# A nanobody interface with a gene transfer agent family protein

A glutamate projects from a helix of the target, a gene transfer agent family protein from Sphingomonadaceae, placing a negative charge amid glycines and hydrophobic side chains. The binder is a 117-residue nanobody modelled against this surface. Structures and outcomes alike are computed, not measured, with each substitution judged from the predicted interface.

Target sequence: MHTNPHQSRSAVLENVFVHDGYFRLALRIGELITLQEKTGVGPYVLANRIVHGEWRVTDITETVRLALIGGGMGEQQAYDLVTRAITPGNLMTYAGLAGEALFAAIMGVDDEQPEAIDGEGDEDPFPQTPVD

Starting nanobody: QVQLQESGGGLVQAGGSLRLSCKASGIPVSLPFTTWYRQAPGKERELVALISPSGTIYTVDSVKGRFTISRDNVQNTVYLEMNNLKPEDTAVYYCNAADLLTGKQYWGQGTQVTVSS

Modelled complex:
């Protein structure tokens, strides 16, 4: 495993669960240009459109597909996985993931605090709730 | 029904710190992307930081290393910890949450942060 020598941002989402496996998601400049062509808007507009619930289905499917490709997956594999994974009934899950991939590319991901988020209420490294 | 309430703003000297809170009611704070925006007089509202439903954090370059967003699902609150504040951070800070399913957005009232030299 890499030891990241700095707490810099990463444009890569590691170990992302998609359908039946864990994958690396990244939108490199080439994928961003393709996504811009397919959606008709720049990446920042697209990201905001998605996280504000104004997404089109293709905004989600193309973002996830291209992010899988940018993360190292072959084009056919990415197409096949997205076709199986993103279906009616689960679009909101993948809208969230698409937004995450876009914001990672645009702003970088600060190092995440909780690795295993199961809703168990991880202890915050900051002082707990402010004293009343 | 759904409400966001910001608090924690105030007047602070350059180099100082503040912690803003965005307490949500009517929606679990982990459901939407939760975003801090700020707006200085005469400027457009600008994104500062956001946290995804999964807990992934994003911060704009101008405040990276100085501002930290975090979320407490038990208190249903998102925080913005602001350190090493500068006069150019002076703005009204707004909390926003968006329901990905309905497209409905919720905004807090804003909290003023004023950084004096």
């Amino acid at each position: 495993m890499h030891t990241n020598p700095h707490q810099s941002r990463s444009a890569v989402l590691e170990n992302v669960f998609v359908h039946d496996g864990y994958f690396r998601l990244a939108l490199r400049i080439g994928e961003l240009i393709t996504l811009q062509e397919k959606t008709g808007v720049g990446p920042y507009v697209l990201a905001n459109r998605i996280v504000h619930g104004e997404w089109r289905v293709t905004d989600i499917t193309e973002t996830v597909r291209l992010a899988l490709i940018g993360g190292g997956m072959g084009e056919q594999q990415a197409y096949d996985l997205v076709t199986r994974a993103i279906t009616p009934g689960n679009l909101m899950t993948y809208a969230g993931l698409a937004g995450e991939a876009l914001f990672a590319a645009i702003m970088g991901v600060d190092d995440e605090q909780p690795e295993a988020i199961d809703g168990e209420g991880d202890e915050d490294p900051f002082p707990q709730t402010p004293v009343d | 029904q759904v409400q966001l309430q910001e608090s924690g703003g105030g007047l602070v000297q350059a180099g100082g710190s503040l912690r803003l809170s965005c307490k949500a009611s009517g929606i679990p704070v982990s459901l939407p992307f939760t975003t801090w925006y700020r707006q200085a007089p005469g400027k457009e509202r600008e994104l500062v930081a956001l946290i995804s439903p999964s807990g992934t954090i994003y911060t704009v370059d101008s405040v990276k290393g100085r501002f930290t967003i975090s979320r407490d699902n038990v208190q249903n609150t998102v925080y913005l910890e602001m350190n090493n504040l500068k006069p150019e951070d002076t703005a009204v800070y707004y909390c926003n949450a968006a329901d990905l399913l309905t497209g409905k957005q919720y905004w807090g009232q804003g909290t003023q942060v004023t950084v004096s030299s």

Numbering runs sequentially along each chain and follows no antibody convention, which makes the glutamate target E100. Each mutant is compared with its parent, the best design up to that point.

## The helical face and its borders

The substitution F33L replaces a CDR1 phenylalanine that rests against target V51, G96, G99 and E100. In essence, it pushes predicted binding sharply downward, and F33 stays. The mutant cannot be placed reliably on the target. Glycines leave a helix surface open, and a broad aromatic ring probably covers it better than branched leucine does.

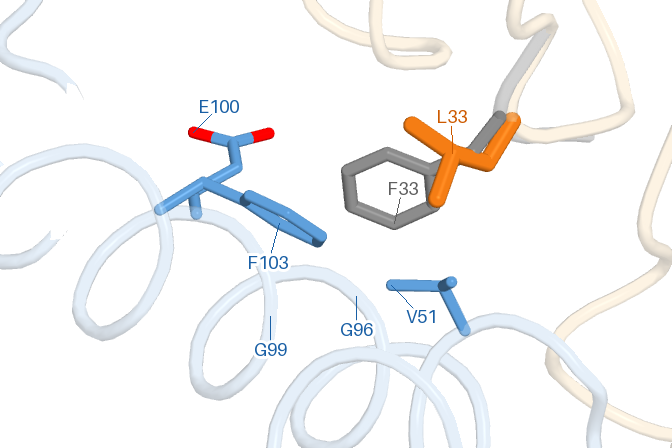
F33L laid onto the parent's pose, with the old side chain gray, the new one orange, and target V51, G96, G99, E100 and F103 blue. In every panel, a dashed line is a polar contact in that particular model; a bond that most other predictions lack is treated as absent in the text.

In CDR3, Q105H exchanges a glutamine that lies against target H52. One would expect this mutant to bind more weakly than the parent. No dependable pose emerges, but a rigid imidazole may fit beside H52 less easily than a flexible amide.

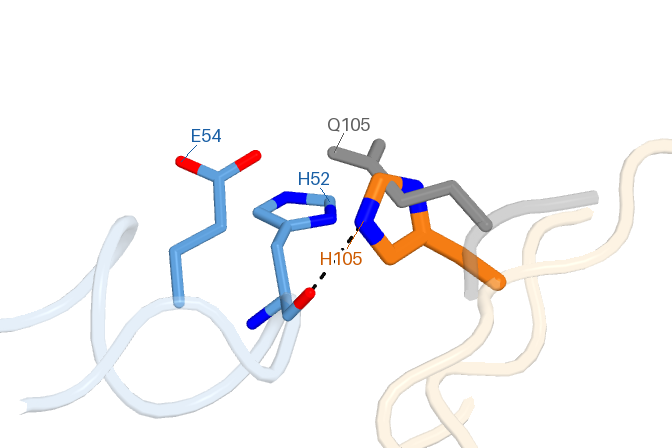
Q105H beside target H52 and E54.

T59H alters a CDR2 threonine that hydrogen-bonds to target D110 and, through its backbone, to R9. The computed verdict on binding is unfavorable. The mutant's placement is uncertain, though the larger histidine plausibly cannot reproduce the short reach of a hydroxyl to D110.

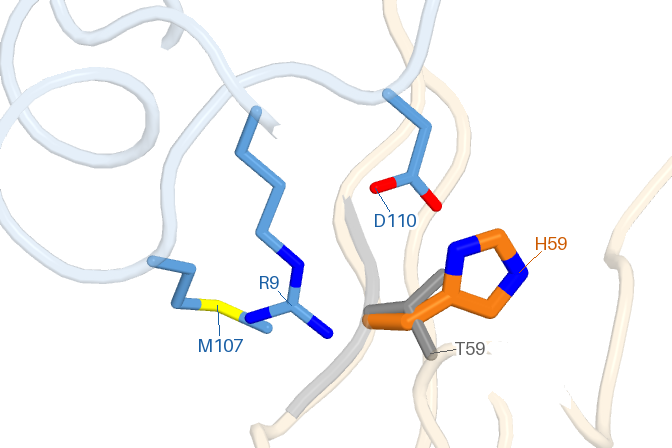
T59H laid onto the parent's pose, near target R9, M107 and D110.

Y58F removes the hydroxyl from a CDR2 tyrosine that hydrogen-bonds to the backbone of target E100 and contacts E100, F103, A104 and M107. Affinity is estimated to be higher than the parent's, and this mutant becomes the new parent. The ring keeps its packing partners and adds V109, while binder L31 and L101 gain contact with target M92 and W55, respectively. The lost hydrogen bond may not have repaid the cost of burying a hydroxyl in this largely nonpolar patch.

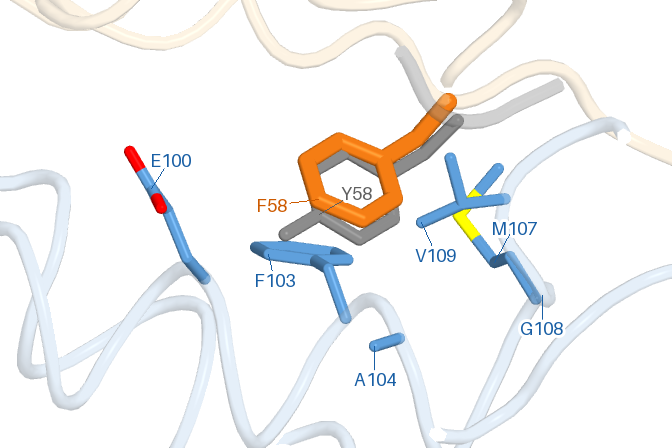
Y58F among target E100, F103, A104, M107 and V109.

## The loops around target M92 and E100

S30N changes a CDR1 serine that has no lasting contact with the target. Predicted binding moves essentially nowhere, so the serine is retained. Asparagine finds no steady partner either, as is reasonable for a polar exchange outside the contact surface.

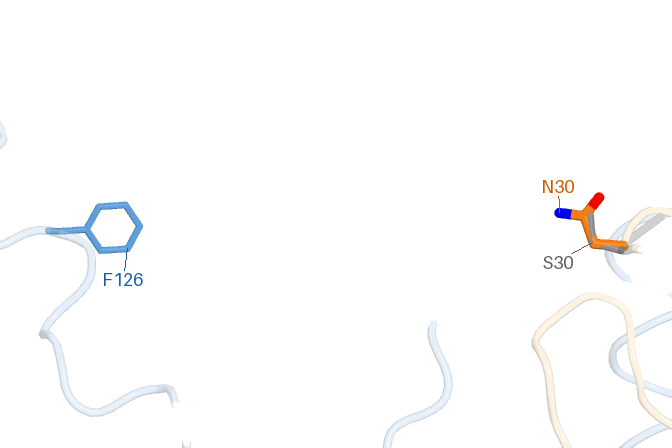
S30N shown with target F126.

L100Q puts an amide in place of a CDR3 leucine that touches target V51 and M92 and forms a backbone hydrogen bond to W55. One would expect about the same binding as the parent's, and the substitution is not adopted. Glutamine keeps only M92, and binder L101 loses target W55. The contacts do not explain why these losses cost so little.

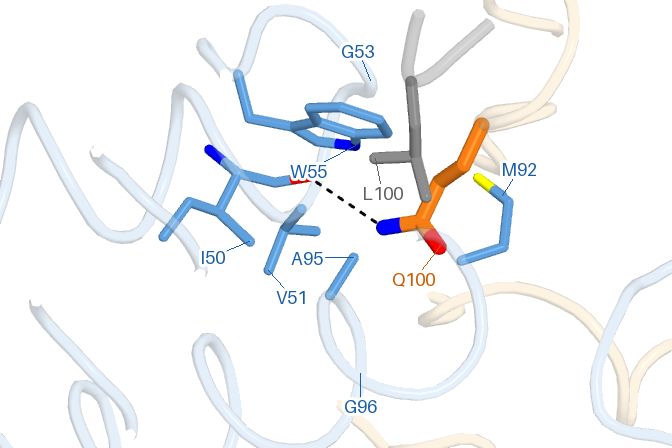
L100Q near target V51, W55 and M92.

L100I replaces the same leucine, with its links to target V51, M92 and W55, by an isomer. Here the predicted effect on binding is unfavorable. Isoleucine preserves those interactions and adds A95, while binder L101 again loses target W55. Since the glutamine mutant tolerates that loss, a likelier cause is isoleucine's branching close to the backbone, which may constrain the loop.

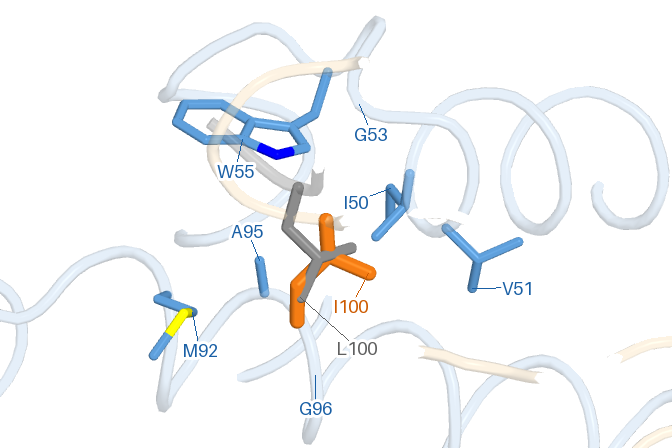
L100I near target V51, W55, M92 and A95.

S52D introduces a carboxylate at a CDR2 serine that sits against target E100 and hydrogen-bonds to it. The estimated affinity is far below the parent's. No trustworthy pose results, but the chemistry suggests a cause: a hydrogen-bond donor gives way to a negative charge directly beside the glutamate.

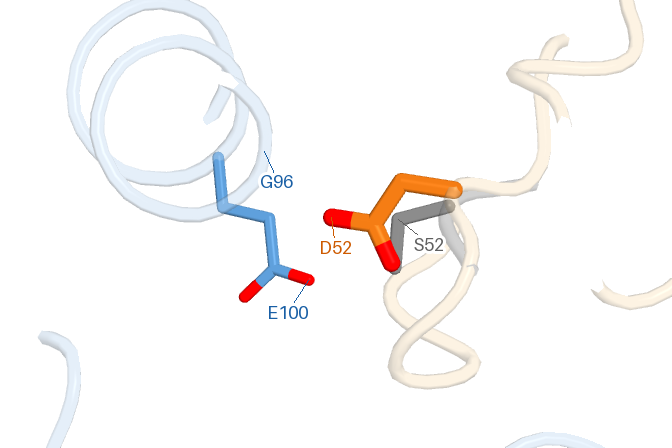
S52D laid onto the parent's pose, beside target G96 and E100.

L101V shortens a CDR3 leucine that leans on target W55 in the parent. Modelled binding is basically unmoved, and leucine stays. The valine contacts target M92 instead and the nanobody shifts its pose, suggesting that one hydrophobic contact can stand in for another here.

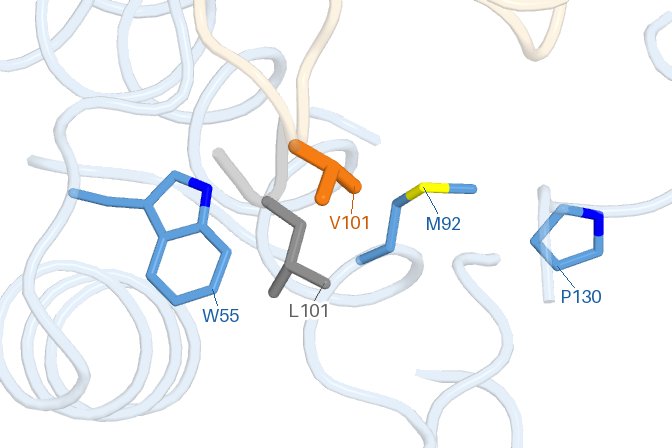
L101V with target W55, M92 and P130.

## CDR2 and the acidic loop

I57V trims a CDR2 isoleucine that only grazes target G108 and V109 in this parent. The mutant would be expected to bind about as tightly, and it is not carried forward. Valine brushes target V109, D110 and D111, and binder K64 gains packing against D110. Such light contact suggests that the missing methyl group contributes little.

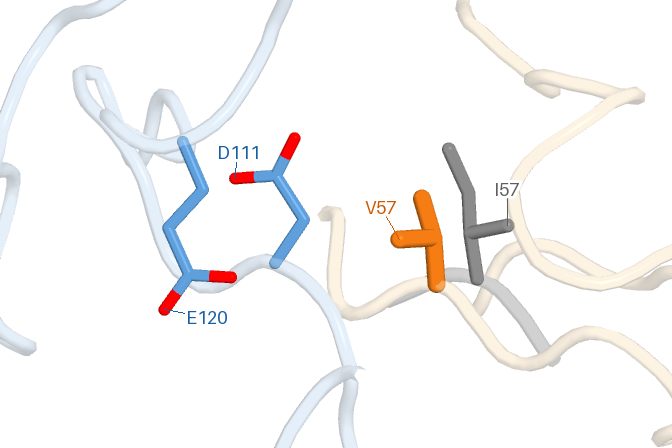
I57V with target D111 and E120.

P53Q replaces a CDR2 proline that makes no persistent target contact. The computed verdict is unfavorable. Glutamine also lacks a steady partner; elsewhere, binder I57 reaches target Q113, binder Q105 hydrogen-bonds to target E54, and binder L31 loses target M92. These mixed changes offer no clear explanation, although proline may shape the turn that presents binder S52 and S54 to target E100.

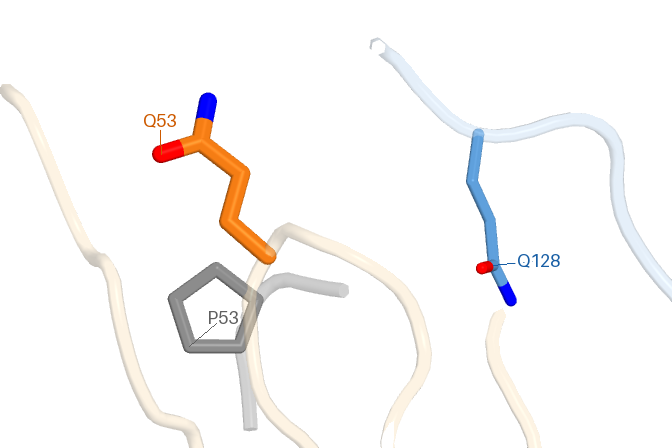
P53Q shown with target Q128.

## The surface around target V51 and H52

Q105G removes the CDR3 side chain that lies against target H52. Affinity is estimated to be lower than the parent's. Glycine makes no stable contact with the target. Together with the histidine mutant, this suggests that glutamine supplies useful packing that depends on its length and flexibility.

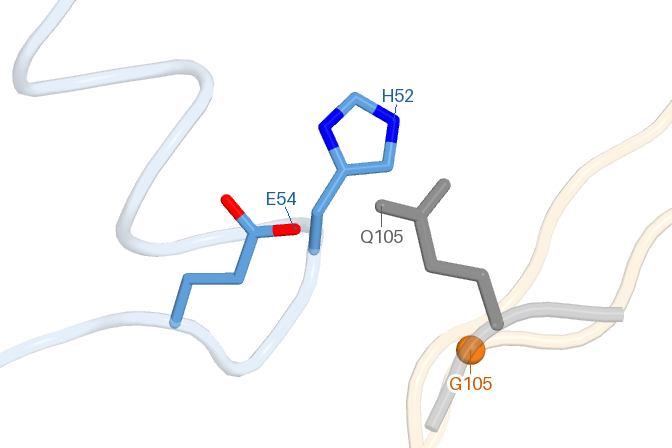
Q105G beside target H52 and E54.

A98R places a long, charged side chain at a CDR3 alanine that also touches target H52. It drives predicted binding steeply downward. The complex has no reliable pose, and the simplest inference is that arginine cannot fit into a space suited to a methyl group.

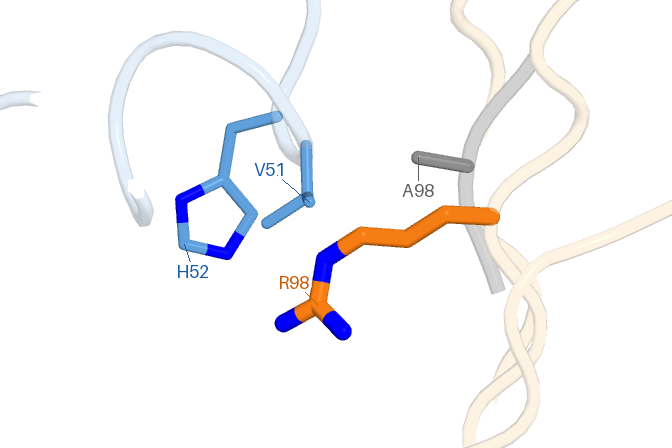
A98R facing target V51 and H52.

F33L now recurs in the parent carrying F58, where the CDR1 ring still covers target V51, G96, G99 and E100. One would expect much weaker binding than the parent's. Once more the mutant cannot be positioned with confidence, so the apparent need for the ring holds in both backgrounds.

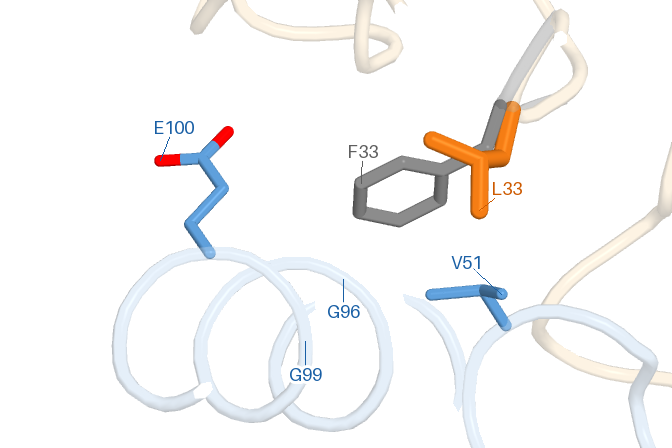
F33L laid onto the parent's pose, against target V51, G96, G99 and E100.

## The flanks at target V109 and H52

T56V swaps a hydroxyl for a methyl group on a CDR2 threonine that contacts target V109. The predicted verdict is favorable, and V56 joins F58 in the parent. Valine keeps V109 and also meets target E100. Because threonine and valine are nearly the same shape, the gain probably comes from presenting a wholly nonpolar surface to the target's valine.

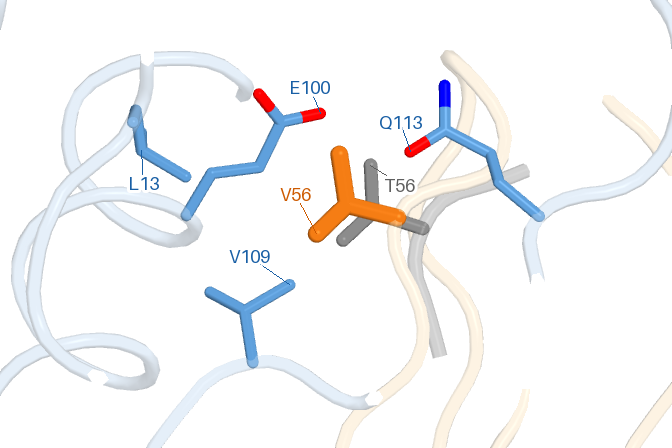
T56V among target L13, E100, V109 and Q113.

V56N replaces that valine, seated against target E100 and V109, with a polar amide. Estimated affinity falls below the parent's, so valine remains. Asparagine only skims target L13, E100 and V109, and binder L31 loses target M92. Both polar residues examined here fare worse than valine, consistent with a preference for hydrophobic packing.

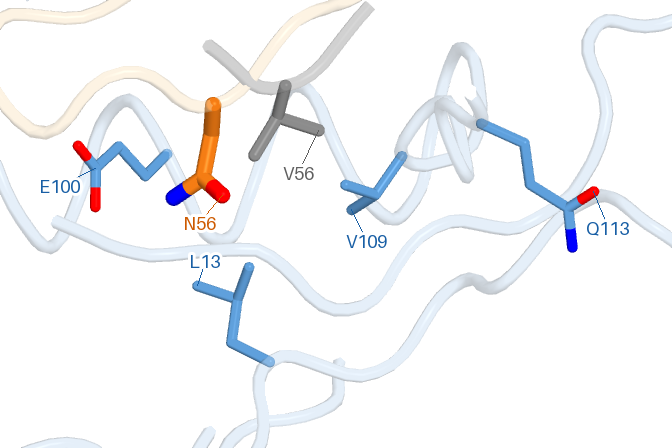
V56N among target L13, E100, V109 and Q113.

A98T modestly enlarges the CDR3 alanine next to target H52. Computed binding drops sharply. Threonine still touches H52, and binder L31 loses target M92, which hardly accounts for so large an effect. Read alongside the arginine mutant, the result suggests that even a little extra bulk disturbs the seating of the nanobody.

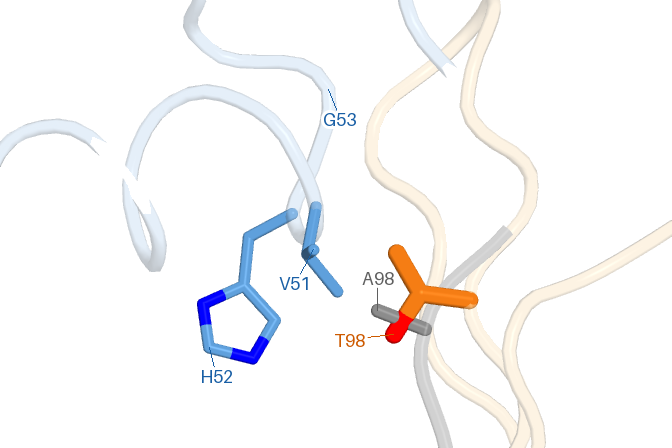
A98T beside target V51, H52 and G53.

I57A cuts back a CDR2 isoleucine that, in the current parent, lies against target D110 and shares a backbone-to-backbone hydrogen bond with it. One would expect this mutant to bind more tightly, and it is carried forward. Alanine preserves both interactions, and binder T59 gains packing against D110. The backbone seems to do the work here, and alanine may allow a closer fit than either branched residue, isoleucine or valine.

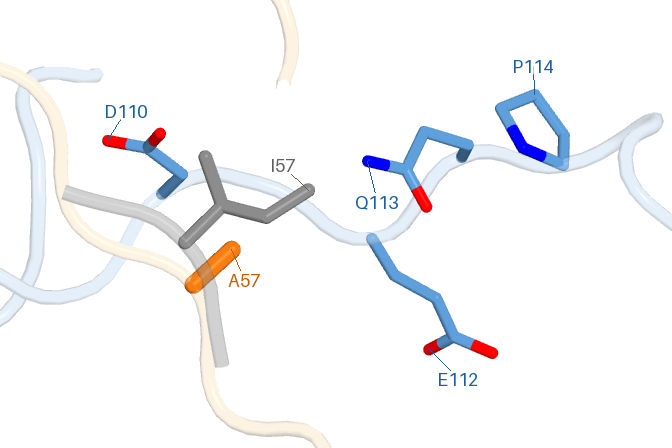
I57A with target D110, E112, Q113 and P114.

## The interface as a whole

The best design combines Y58F, T56V and I57A, all in CDR2. It is predicted to bind far better than the starting nanobody, although its modelled interface is only moderately certain.

Final nanobody: QVQLQESGGGLVQAGGSLRLSCKASGIPVSLPFTTWYRQAPGKERELVALISPSGVAFTVDSVKGRFTISRDNVQNTVYLEMNNLKPEDTAVYYCNAADLLTGKQYWGQGTQVTVSS

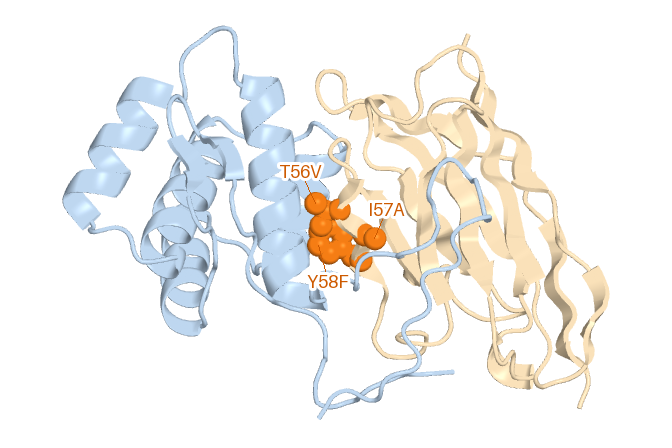
The final complex, with the target pale blue, the binder pale orange, and the side chains that differ from the start as orange spheres.

On this target's helical face, the predictions favor phenylalanine at binder position 33, over target G96 and G99, and at position 58, against target F103, A104 and M107. Binder L47, L50 and V60 add hydrophobic cover for M107, though they are not varied here. Target E100 is served by the small hydrogen-bond donors S52 and S54, with proline preferred to glutamine between them.

Along the target loop, the predictions favor a nonpolar valine at binder position 56, a small alanine at 57 and threonine at 59 beside target D110. Modelled salt bridges join binder D61 to target R9 and binder K64 to target D110. On the opposite flank, target H52 is best matched by binder A98 and Q105, while leucines at binder positions 100 and 101 cover target M92. Glutamine at 100, valine at 101 and asparagine at 30 are each tolerated without gain.

The changes predicted to cost most, and so the first to avoid, are leucine in place of the ring at binder position 33, a negative charge at 52 and added bulk at 98. The predictions also disfavor polar residues at 56, histidine at 59, isoleucine at 100, and histidine or glycine at 105.